The target is a VOC family protein from Actinomycetes.

Target sequence: MRAQIDHVILAGPDLTELEQYAEAHLGVRARPGGSHPGMGTRNSLIGLGGQCYLELIAPDPDQPAPAAGRPFGVDGLTGPTVTGWALRVQGIADWVAAARERGTDPGDPRPMSRTRPDGTELAWQLTPPDTALDGAVPFLIDWGDSPHPSEGLEVVKLVSFRARHPEAASLSSALEALQAPRGPIQVRVGEPPRLSVVIATPDEEVTLS

Starting minibinder sequence: MTKEEKIKKLIKHIEEKGSEKKYLKNPEKQLPNFLWDYGEVIGEDPSEKEGEEIFKEVIKRLKNR

This is the structural model for those sequences.
Amino acid sequence: MRAQIDHVILAGPDLTELEQYAEAHLGVRARPGGSHPGMGTRNSLIGLGGQCYLELIAPDPDQPAPAAGRPFGVDGLTGPTVTGWALRVQGIADWVAAARERGTDPGDPRPMSRTRPDGTELAWQLTPPDTALDGAVPFLIDWGDSPHPSEGLEVVKLVSFRARHPEAASLSSALEALQAPRGPIQVRVGEPPRLSVVIATPDEEVTLS
Amino acid sequence: MTKEEKIKKLIKHIEEKGSEKKYLKNPEKQLPNFLWDYGEVIGEDPSEKEGEEIFKEVIKRLKNR
């Protein structure tokens, strides 16, 4: 049984600019997500089909910067950048234990939650989201009994996630240890490290990077 | 490989895939995929500046065909 891609992170310094960029490239409007207390970020979402979404994430101006910094390298970005991604699992503790046995440690799961604009609460567990190999290794997320954030989103379609990295062999080993899906992931050796996502709109395929 | 040889190889790749119209309709959207294909077609990755320069010349030549 293999995990599925849960979401891809498009990060940048300003959420409104991210939303405008993504809407211009994809032809769909992002929906507000929320703020993440203690992490210093806020987000908006675009559905990618199949319980998958694009997370637009930027500093939340209403929160102080956390002492450890914001996730996904957000503080160092000058424009929209794909900075990370997640695999959706059920039973995250077992998935972490199995990955460790296979030689990759995704870290310990921790609980998170947020309240949607409509008042419903989302709760999940995730492994640490700032991952090895410059974010090319995905983190794990388990939504438990919560409705998936992609529910009700305007959708385009995920085609593939792409990673170029000088340590591509190490990345491929980590992906096998995490039981990532084989079809939608392309890994290639190269420099500098670069993540991208290929998305099909009704009119065309679009690559964001 | 010379810049001219790279440009010709990349144009040939675009033509073999039948993607000329995609590149000409919205060139600015094509740069990330162009750079992904570049490494595979050429066998090495470009600097950011060289990749953009070659991309602009590729687009210019596709417009003139």

All structures and outcomes below come from computational predictions, not from measurements.

Should p.Val41Ala be adopted in the starting design, the target is predicted to be held more tightly. Neither valine nor alanine at this site in binder helix 3 keeps a contact with the target, so the benefit is probably indirect. Elsewhere, binder Lys22 gains a salt bridge to target Glu205, and binder Lys25 a hydrogen bond to the backbone of target Asp203. Binder Trp36 loses a backbone hydrogen bond to target Arg188, and binder Lys17 approaches the like-charged target Arg162. This mutant becomes the template, the best design so far, on which further edits are made.

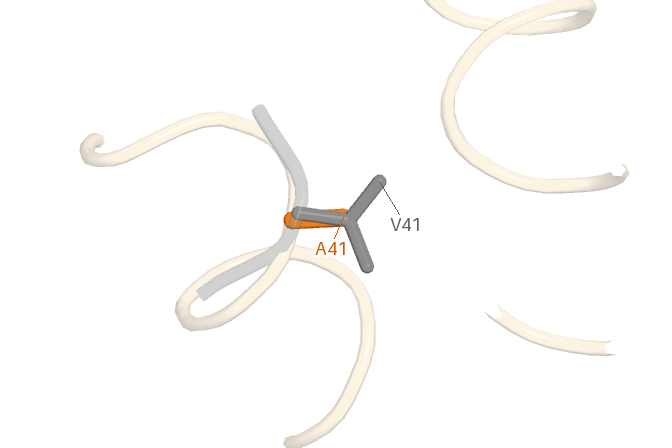
Close-up of p.Val41Ala, with the old side chain gray and the new one orange; target residues, otherwise blue, are too distant to appear. Here and below, any dashes link polar atoms that lie close in one sampled model; the text counts only contacts that most of the models share.

Carrying p.Lys25Leu + p.Lys29Arg + p.Gln30His, the binder is expected to attach less firmly than the template. Arg29 preserves the binder loop's contacts with target Ala24, His25 and Glu204, and binder His30 adds a hydrogen bond to Glu204. In binder helix 2, however, Leu25 gives up the bond to target Asp203, and Lys22 loses its salt bridge. These losses may outweigh the gain, and the template is kept.

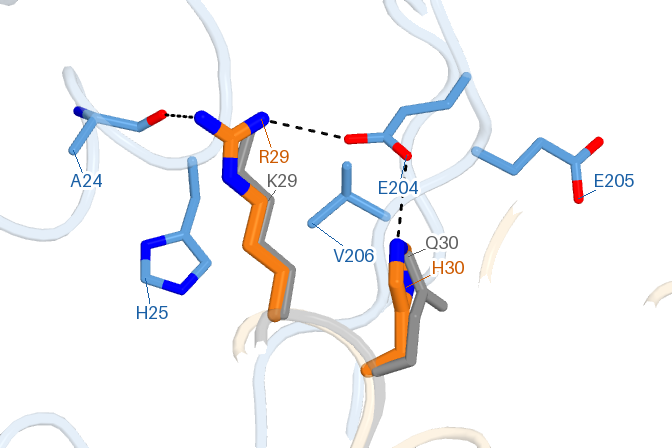
Edits p.Lys29Arg + p.Gln30His beside target Ala24, His25, Glu204 and Glu205.

Assessed for binding to the target, the p.Trp36Lys mutant is computed to bind far less strongly than the template. Trp36, in binder helix 3, lies against target strand residues Arg162, Ala163, Gln186 and Arg188. With lysine, no reliable bound arrangement emerges. The likely cause is that a broad aromatic surface gives way to a flexible, positively charged chain among arginines.

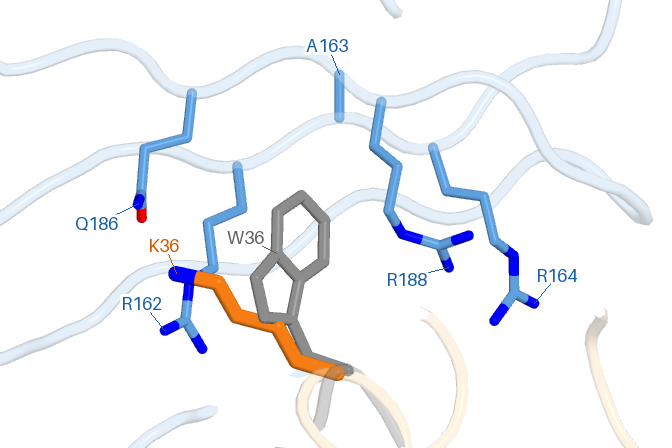
Edit p.Trp36Lys, laid onto the template's pose, with target Arg162, Gln186 and Arg188.

The edits p.Lys29Tyr + p.Asp45Ala seem to hurt predicted binding severely. In the template, binder Lys29 pairs with target Glu204, while Asp45, in another binder loop, forms salt bridges with target Arg164 and Arg188 and a hydrogen bond to the Glu191 backbone. Neither replacement is charged, which may explain why the mutant cannot be placed with confidence.

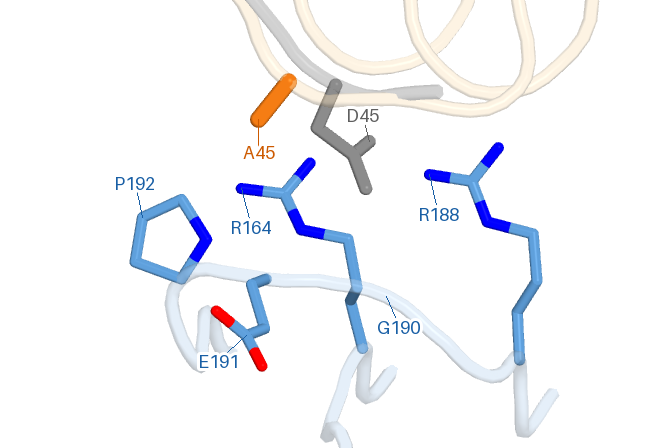
Edit p.Asp45Ala near target Arg164, Arg188 and Glu191.

Modelled affinity following p.Lys29Ala + p.Glu40Asp turns out much lower. Alanine cannot reproduce the lysine's salt bridge to target Glu204, whereas Glu40, in binder helix 3, only grazes target Arg188. Loss of the lysine is thus the more plausible cause, but the edits are not separated and the mutant's position on the target is uncertain.

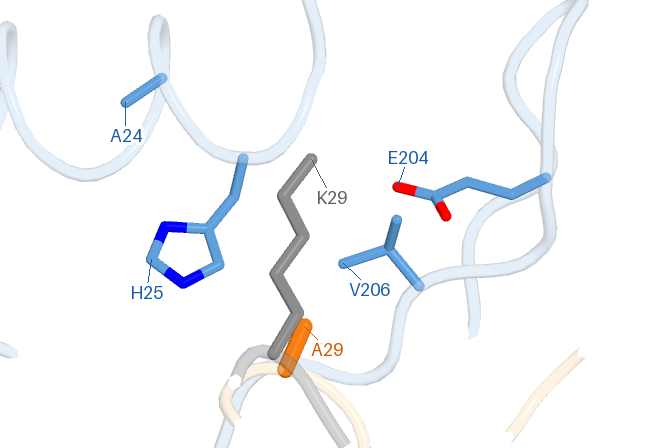
Edit p.Lys29Ala with target Ala24, His25, Glu204 and Val206.

Should p.Lys29Gly + p.Gln30Gly + p.Asp45Glu be adopted, the target is expected to be held far more weakly. No dependable complex is obtained. The glycines remove the side chain that reaches target His25 and Glu204 and may loosen the start of binder helix 3. Glutamate keeps the charge at binder position 45, but its extra length may fit the target arginines poorly.

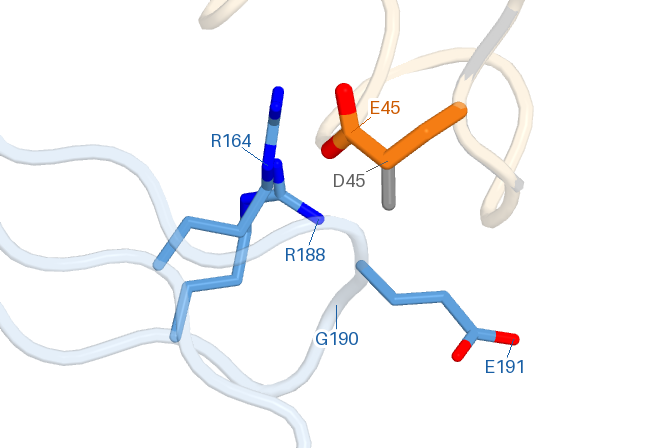
Edit p.Asp45Glu, superimposed on the template's pose, with target Arg164, Arg188 and Glu191.

Carrying p.Asn33Ile, the binder is predicted to attach far less firmly. Asn33, in binder helix 3, hydrogen-bonds to target Arg162 and Thr207. An isoleucine side chain cannot do so, and the mutant finds no convincing placement. Since this edit stands alone, it suggests that the site depends on the small polar amide.

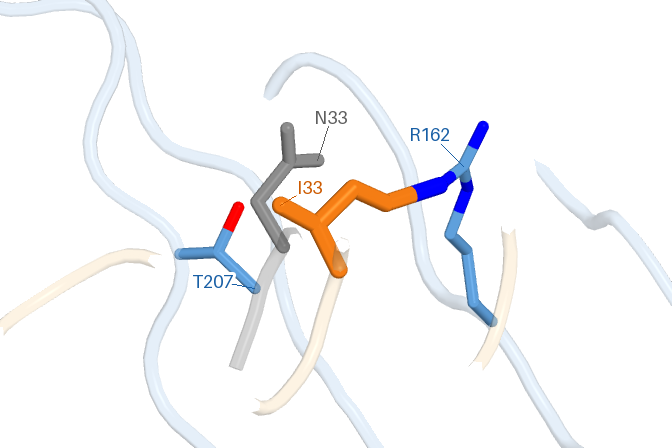
Edit p.Asn33Ile beside target Arg162 and Thr207.

When p.Asn33Gln + p.Glu40Tyr + p.Asp45Tyr is assessed, the mutant is modelled as binding much less strongly than the template. Glutamine lengthens the amide that meets target Arg162 and Thr207, and the tyrosines replace negative charges near target Arg188 with bulky neutral rings. Any of these could contribute, and the bound geometry is too uncertain to distinguish them.

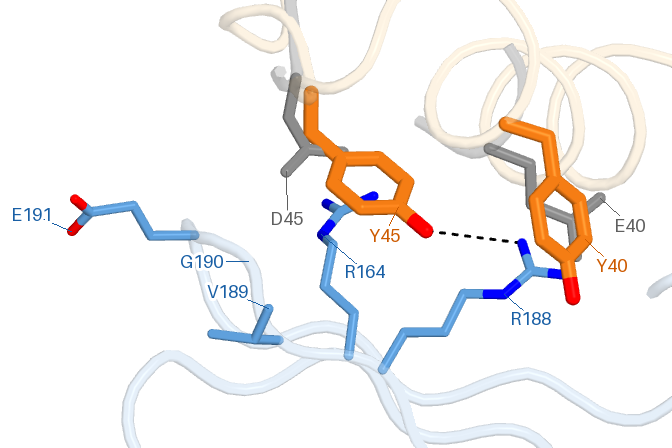
Edits p.Glu40Tyr + p.Asp45Tyr with target Arg164, Arg188 and Glu191.

The edits p.Pro32Val + p.Asp37Glu + p.Glu48Asp seem to help predicted binding. In binder helix 3, Val32 rests on target Thr207 and Ser209 just as proline does, and position 37 has no lasting contact before or after. In binder helix 4, Asp48 forms a salt bridge with target Arg194 that the longer glutamate does not make. Binder Lys17 also no longer lies close to target Arg162. Better charge pairing is a reasonable explanation, although no single edit can be credited. All three enter the template.

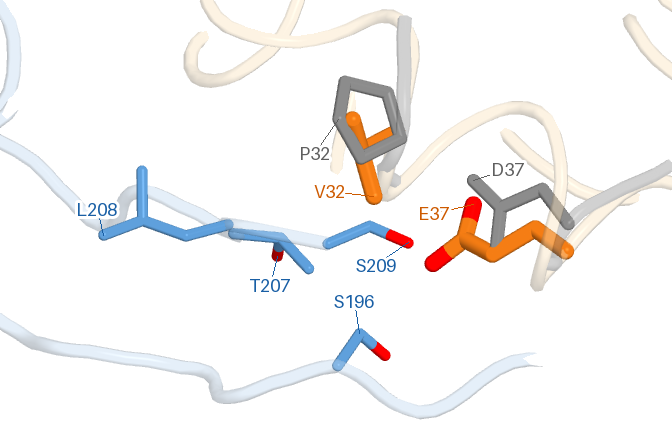
Edits p.Pro32Val + p.Asp37Glu with target Ser196, Thr207, Leu208 and Ser209.

Computed affinity following p.Lys29Ile + p.Val32Arg turns out far lower. The template's Lys29 bonds to the backbone of target Ala24 and pairs with target Glu204, roles unsuited to isoleucine. Arginine may also be too large for the space valine occupies against target Thr207 and Ser209. The mutant yields no trustworthy complex in which to check either idea.

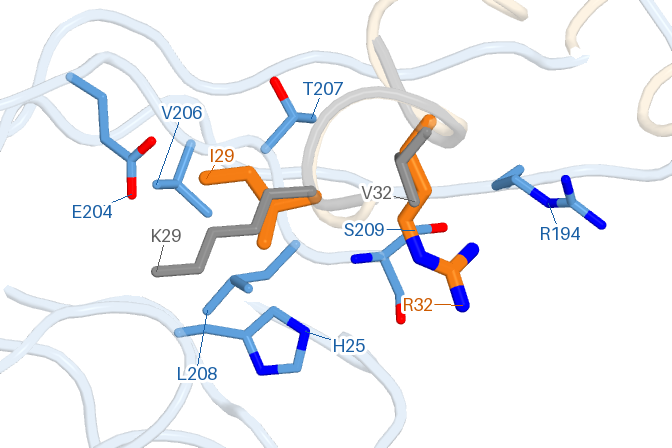
Edits p.Lys29Ile + p.Val32Arg, laid onto the template's pose, with target His25, Glu204, Thr207 and Ser209.

Should p.Lys22Gln + p.Phe55Leu be adopted, the target is predicted to be held more tightly. Lys22, in binder helix 2, now only brushes target Glu205, whereas glutamine hydrogen-bonds to that residue's backbone. Binder Gln30 loses its own bond to the same backbone, and binder Lys17 returns near target Arg162. Position 55, in binder helix 4, has no persistent target contact with either side chain. The contacts therefore do not clearly explain the gain. Both edits are carried forward.

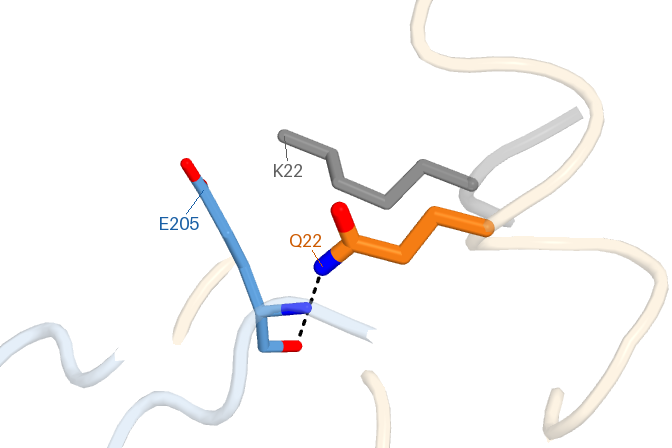
Edit p.Lys22Gln next to target Glu205.

Carrying p.Asp45Ser, the binder is expected to attach much less firmly. Serine keeps the hydrogen bond to the backbone of target Glu191 but loses the packing against target Arg164 and the salt bridges to Arg164 and Arg188. Binder Glu40 picks up a salt bridge to Arg188, evidently without compensating. This isolated edit points to the carboxylate as the important feature of binder Asp45.

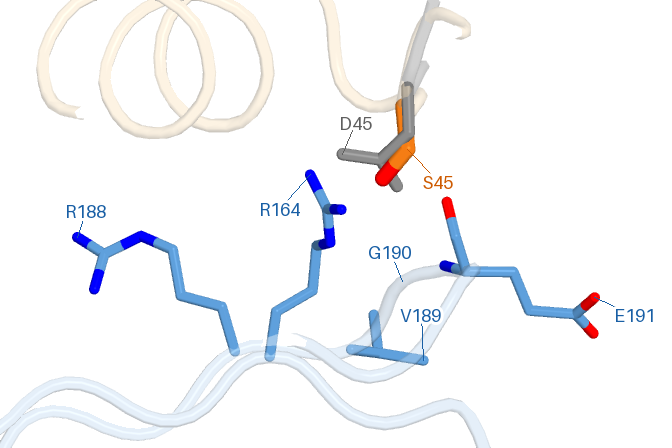
Edit p.Asp45Ser with target Arg164, Arg188 and Glu191.

Assessed against the target, the p.Lys25Asn + p.Leu35Asp mutant is computed to bind far less strongly than the template. Asn25 loses a marginal contact with target Asp203. In binder helix 3, Leu35 scarcely reaches the target, while Asp35 forms salt bridges with target Arg164 and Arg194, and Trp36 gains packing against target Val187. However, binder Gln22, Val32 and Asp48 lose their respective contacts with target Glu205, Ser209 and Arg194. The new charge may compete with Asp48, or losing leucine may disturb the binder's own packing.

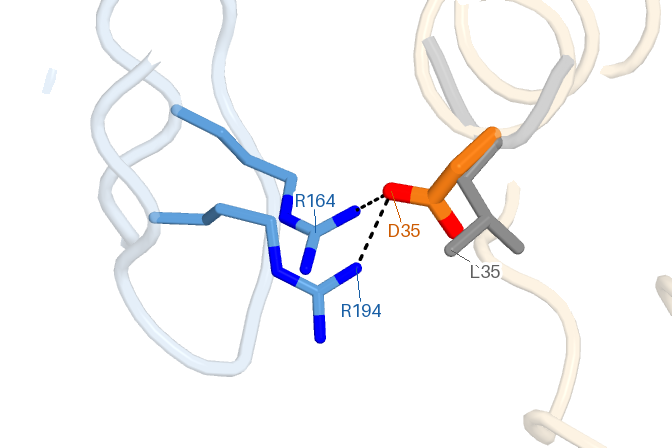
Edit p.Leu35Asp beside target Arg164 and Arg194.

The edits p.Val32Lys + p.Gly39Lys seem to hurt modelled binding greatly. In the template, Val32 sits against target Thr207 and Ser209, and Gly39 lightly touches target Arg188. Long, positive side chains on binder helix 3 could crowd this arginine-rich surface or be repelled by it, though the mutant's binding mode remains unresolved.

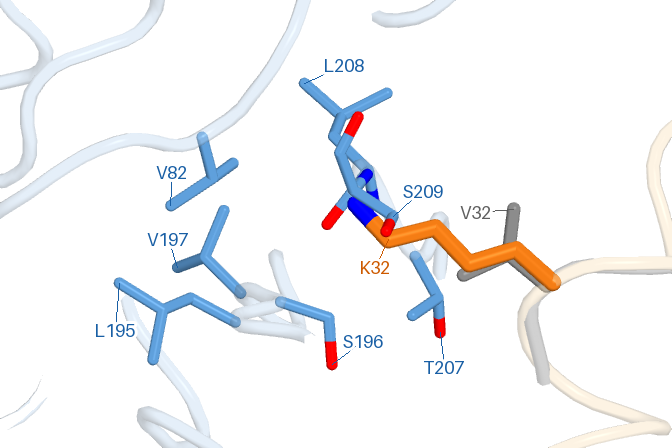
Edit p.Val32Lys, superimposed on the template's pose, with target Ser196, Thr207 and Ser209.

Predicted affinity following p.Gln22Asn + p.Asn26Tyr + p.Gly39Glu turns out much lower. The shorter Asn22 may not reach the backbone of target Glu205, and Tyr26 replaces a binder loop asparagine that hydrogen-bonds to target Glu204. Glu39 offers a charge complementary to target Arg188 but adds bulk where glycine has none. Without a credible placement, the cause stays open.

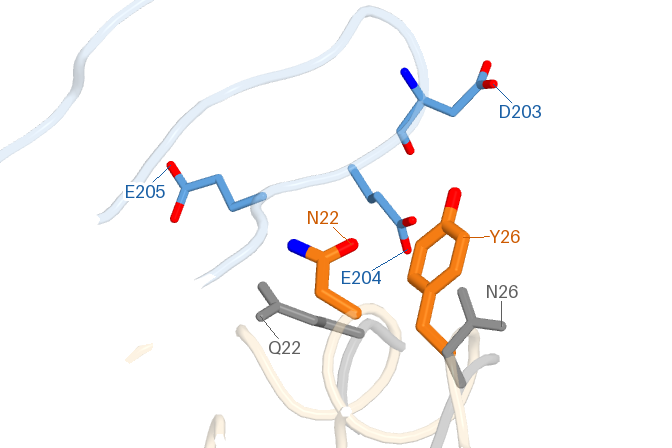
Edits p.Gln22Asn + p.Asn26Tyr, laid onto the template's pose, with target Asp203, Glu204 and Glu205.

Should p.Val32Asn + p.Trp36Tyr be adopted, the target is expected to be held far more weakly. Asparagine puts a polar group where valine meets target Thr207 and Ser209. Tyrosine remains aromatic but offers less surface than tryptophan, which spans target Arg162, Ala163, Arg164, Gln186 and Arg188. Poorer packing at either site could explain why no well-defined complex results.

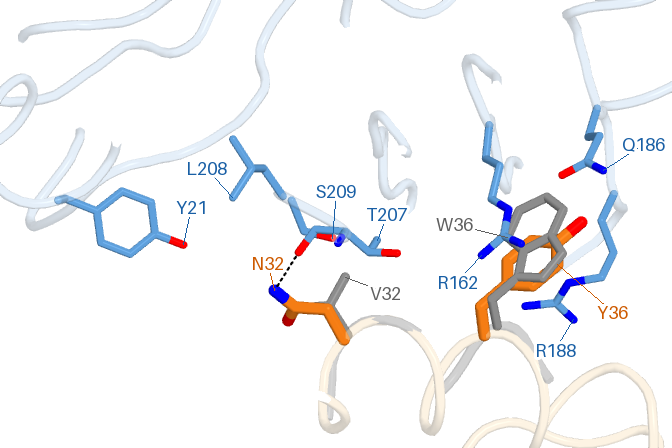
Edits p.Val32Asn + p.Trp36Tyr with target Arg162, Gln186, Arg188, Thr207 and Ser209.

The best design overall carries p.Lys22Gln + p.Pro32Val + p.Asp37Glu + p.Val41Ala + p.Glu48Asp + p.Phe55Leu. It is predicted to bind far better than the starting design, and its interface is modelled with confidence.

Final minibinder sequence: MTKEEKIKKLIKHIEEKGSEKQYLKNPEKQLVNFLWEYGEAIGEDPSDKEGEEILKEVIKRLKNR

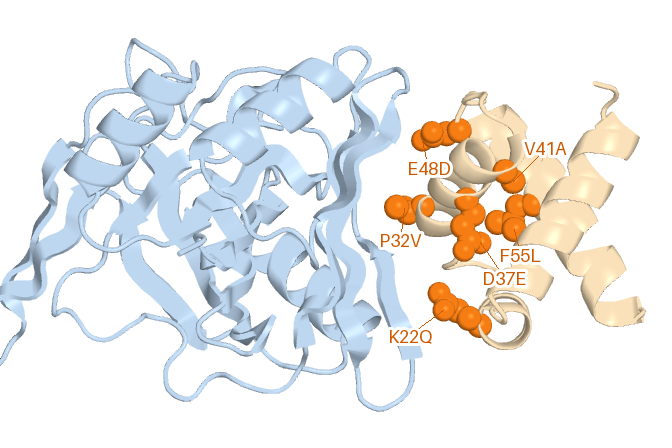
The whole final complex, with the target pale blue, the binder pale orange and side chains that differ from the start as orange spheres.

The predictions favor a binder that meets the target's arginine-rich strands with a large aromatic ring, a small amide and short acidic side chains. Single edits give the clearest support to binder Trp36, lying across target Arg162, Gln186 and Arg188; binder Asn33, hydrogen-bonded to Arg162; and binder Asp45, paired with target Arg164 and Arg188. Combined edits suggest a compact nonpolar residue at binder position 32, against target Thr207 and Ser209, and aspartate at position 48, facing target Arg194.

Along the target's acidic stretch, the favored side chains are hydrogen-bond donors: binder Gln22 for the backbone of target Glu205, and binder Asn26 for target Glu204. Nearby, binder Lys29 bonds to the backbone of target Ala24. Every mutant replacing it fares worse, although each also carries other edits.

The predictions argue against lysine at binder position 36, a hydrophobic side chain at 33 and loss of the negative charge at 45. Less directly, they disfavor long positive residues at 32, bulk at 39 and aspartate at 35, where new salt bridges come with the loss of established contacts.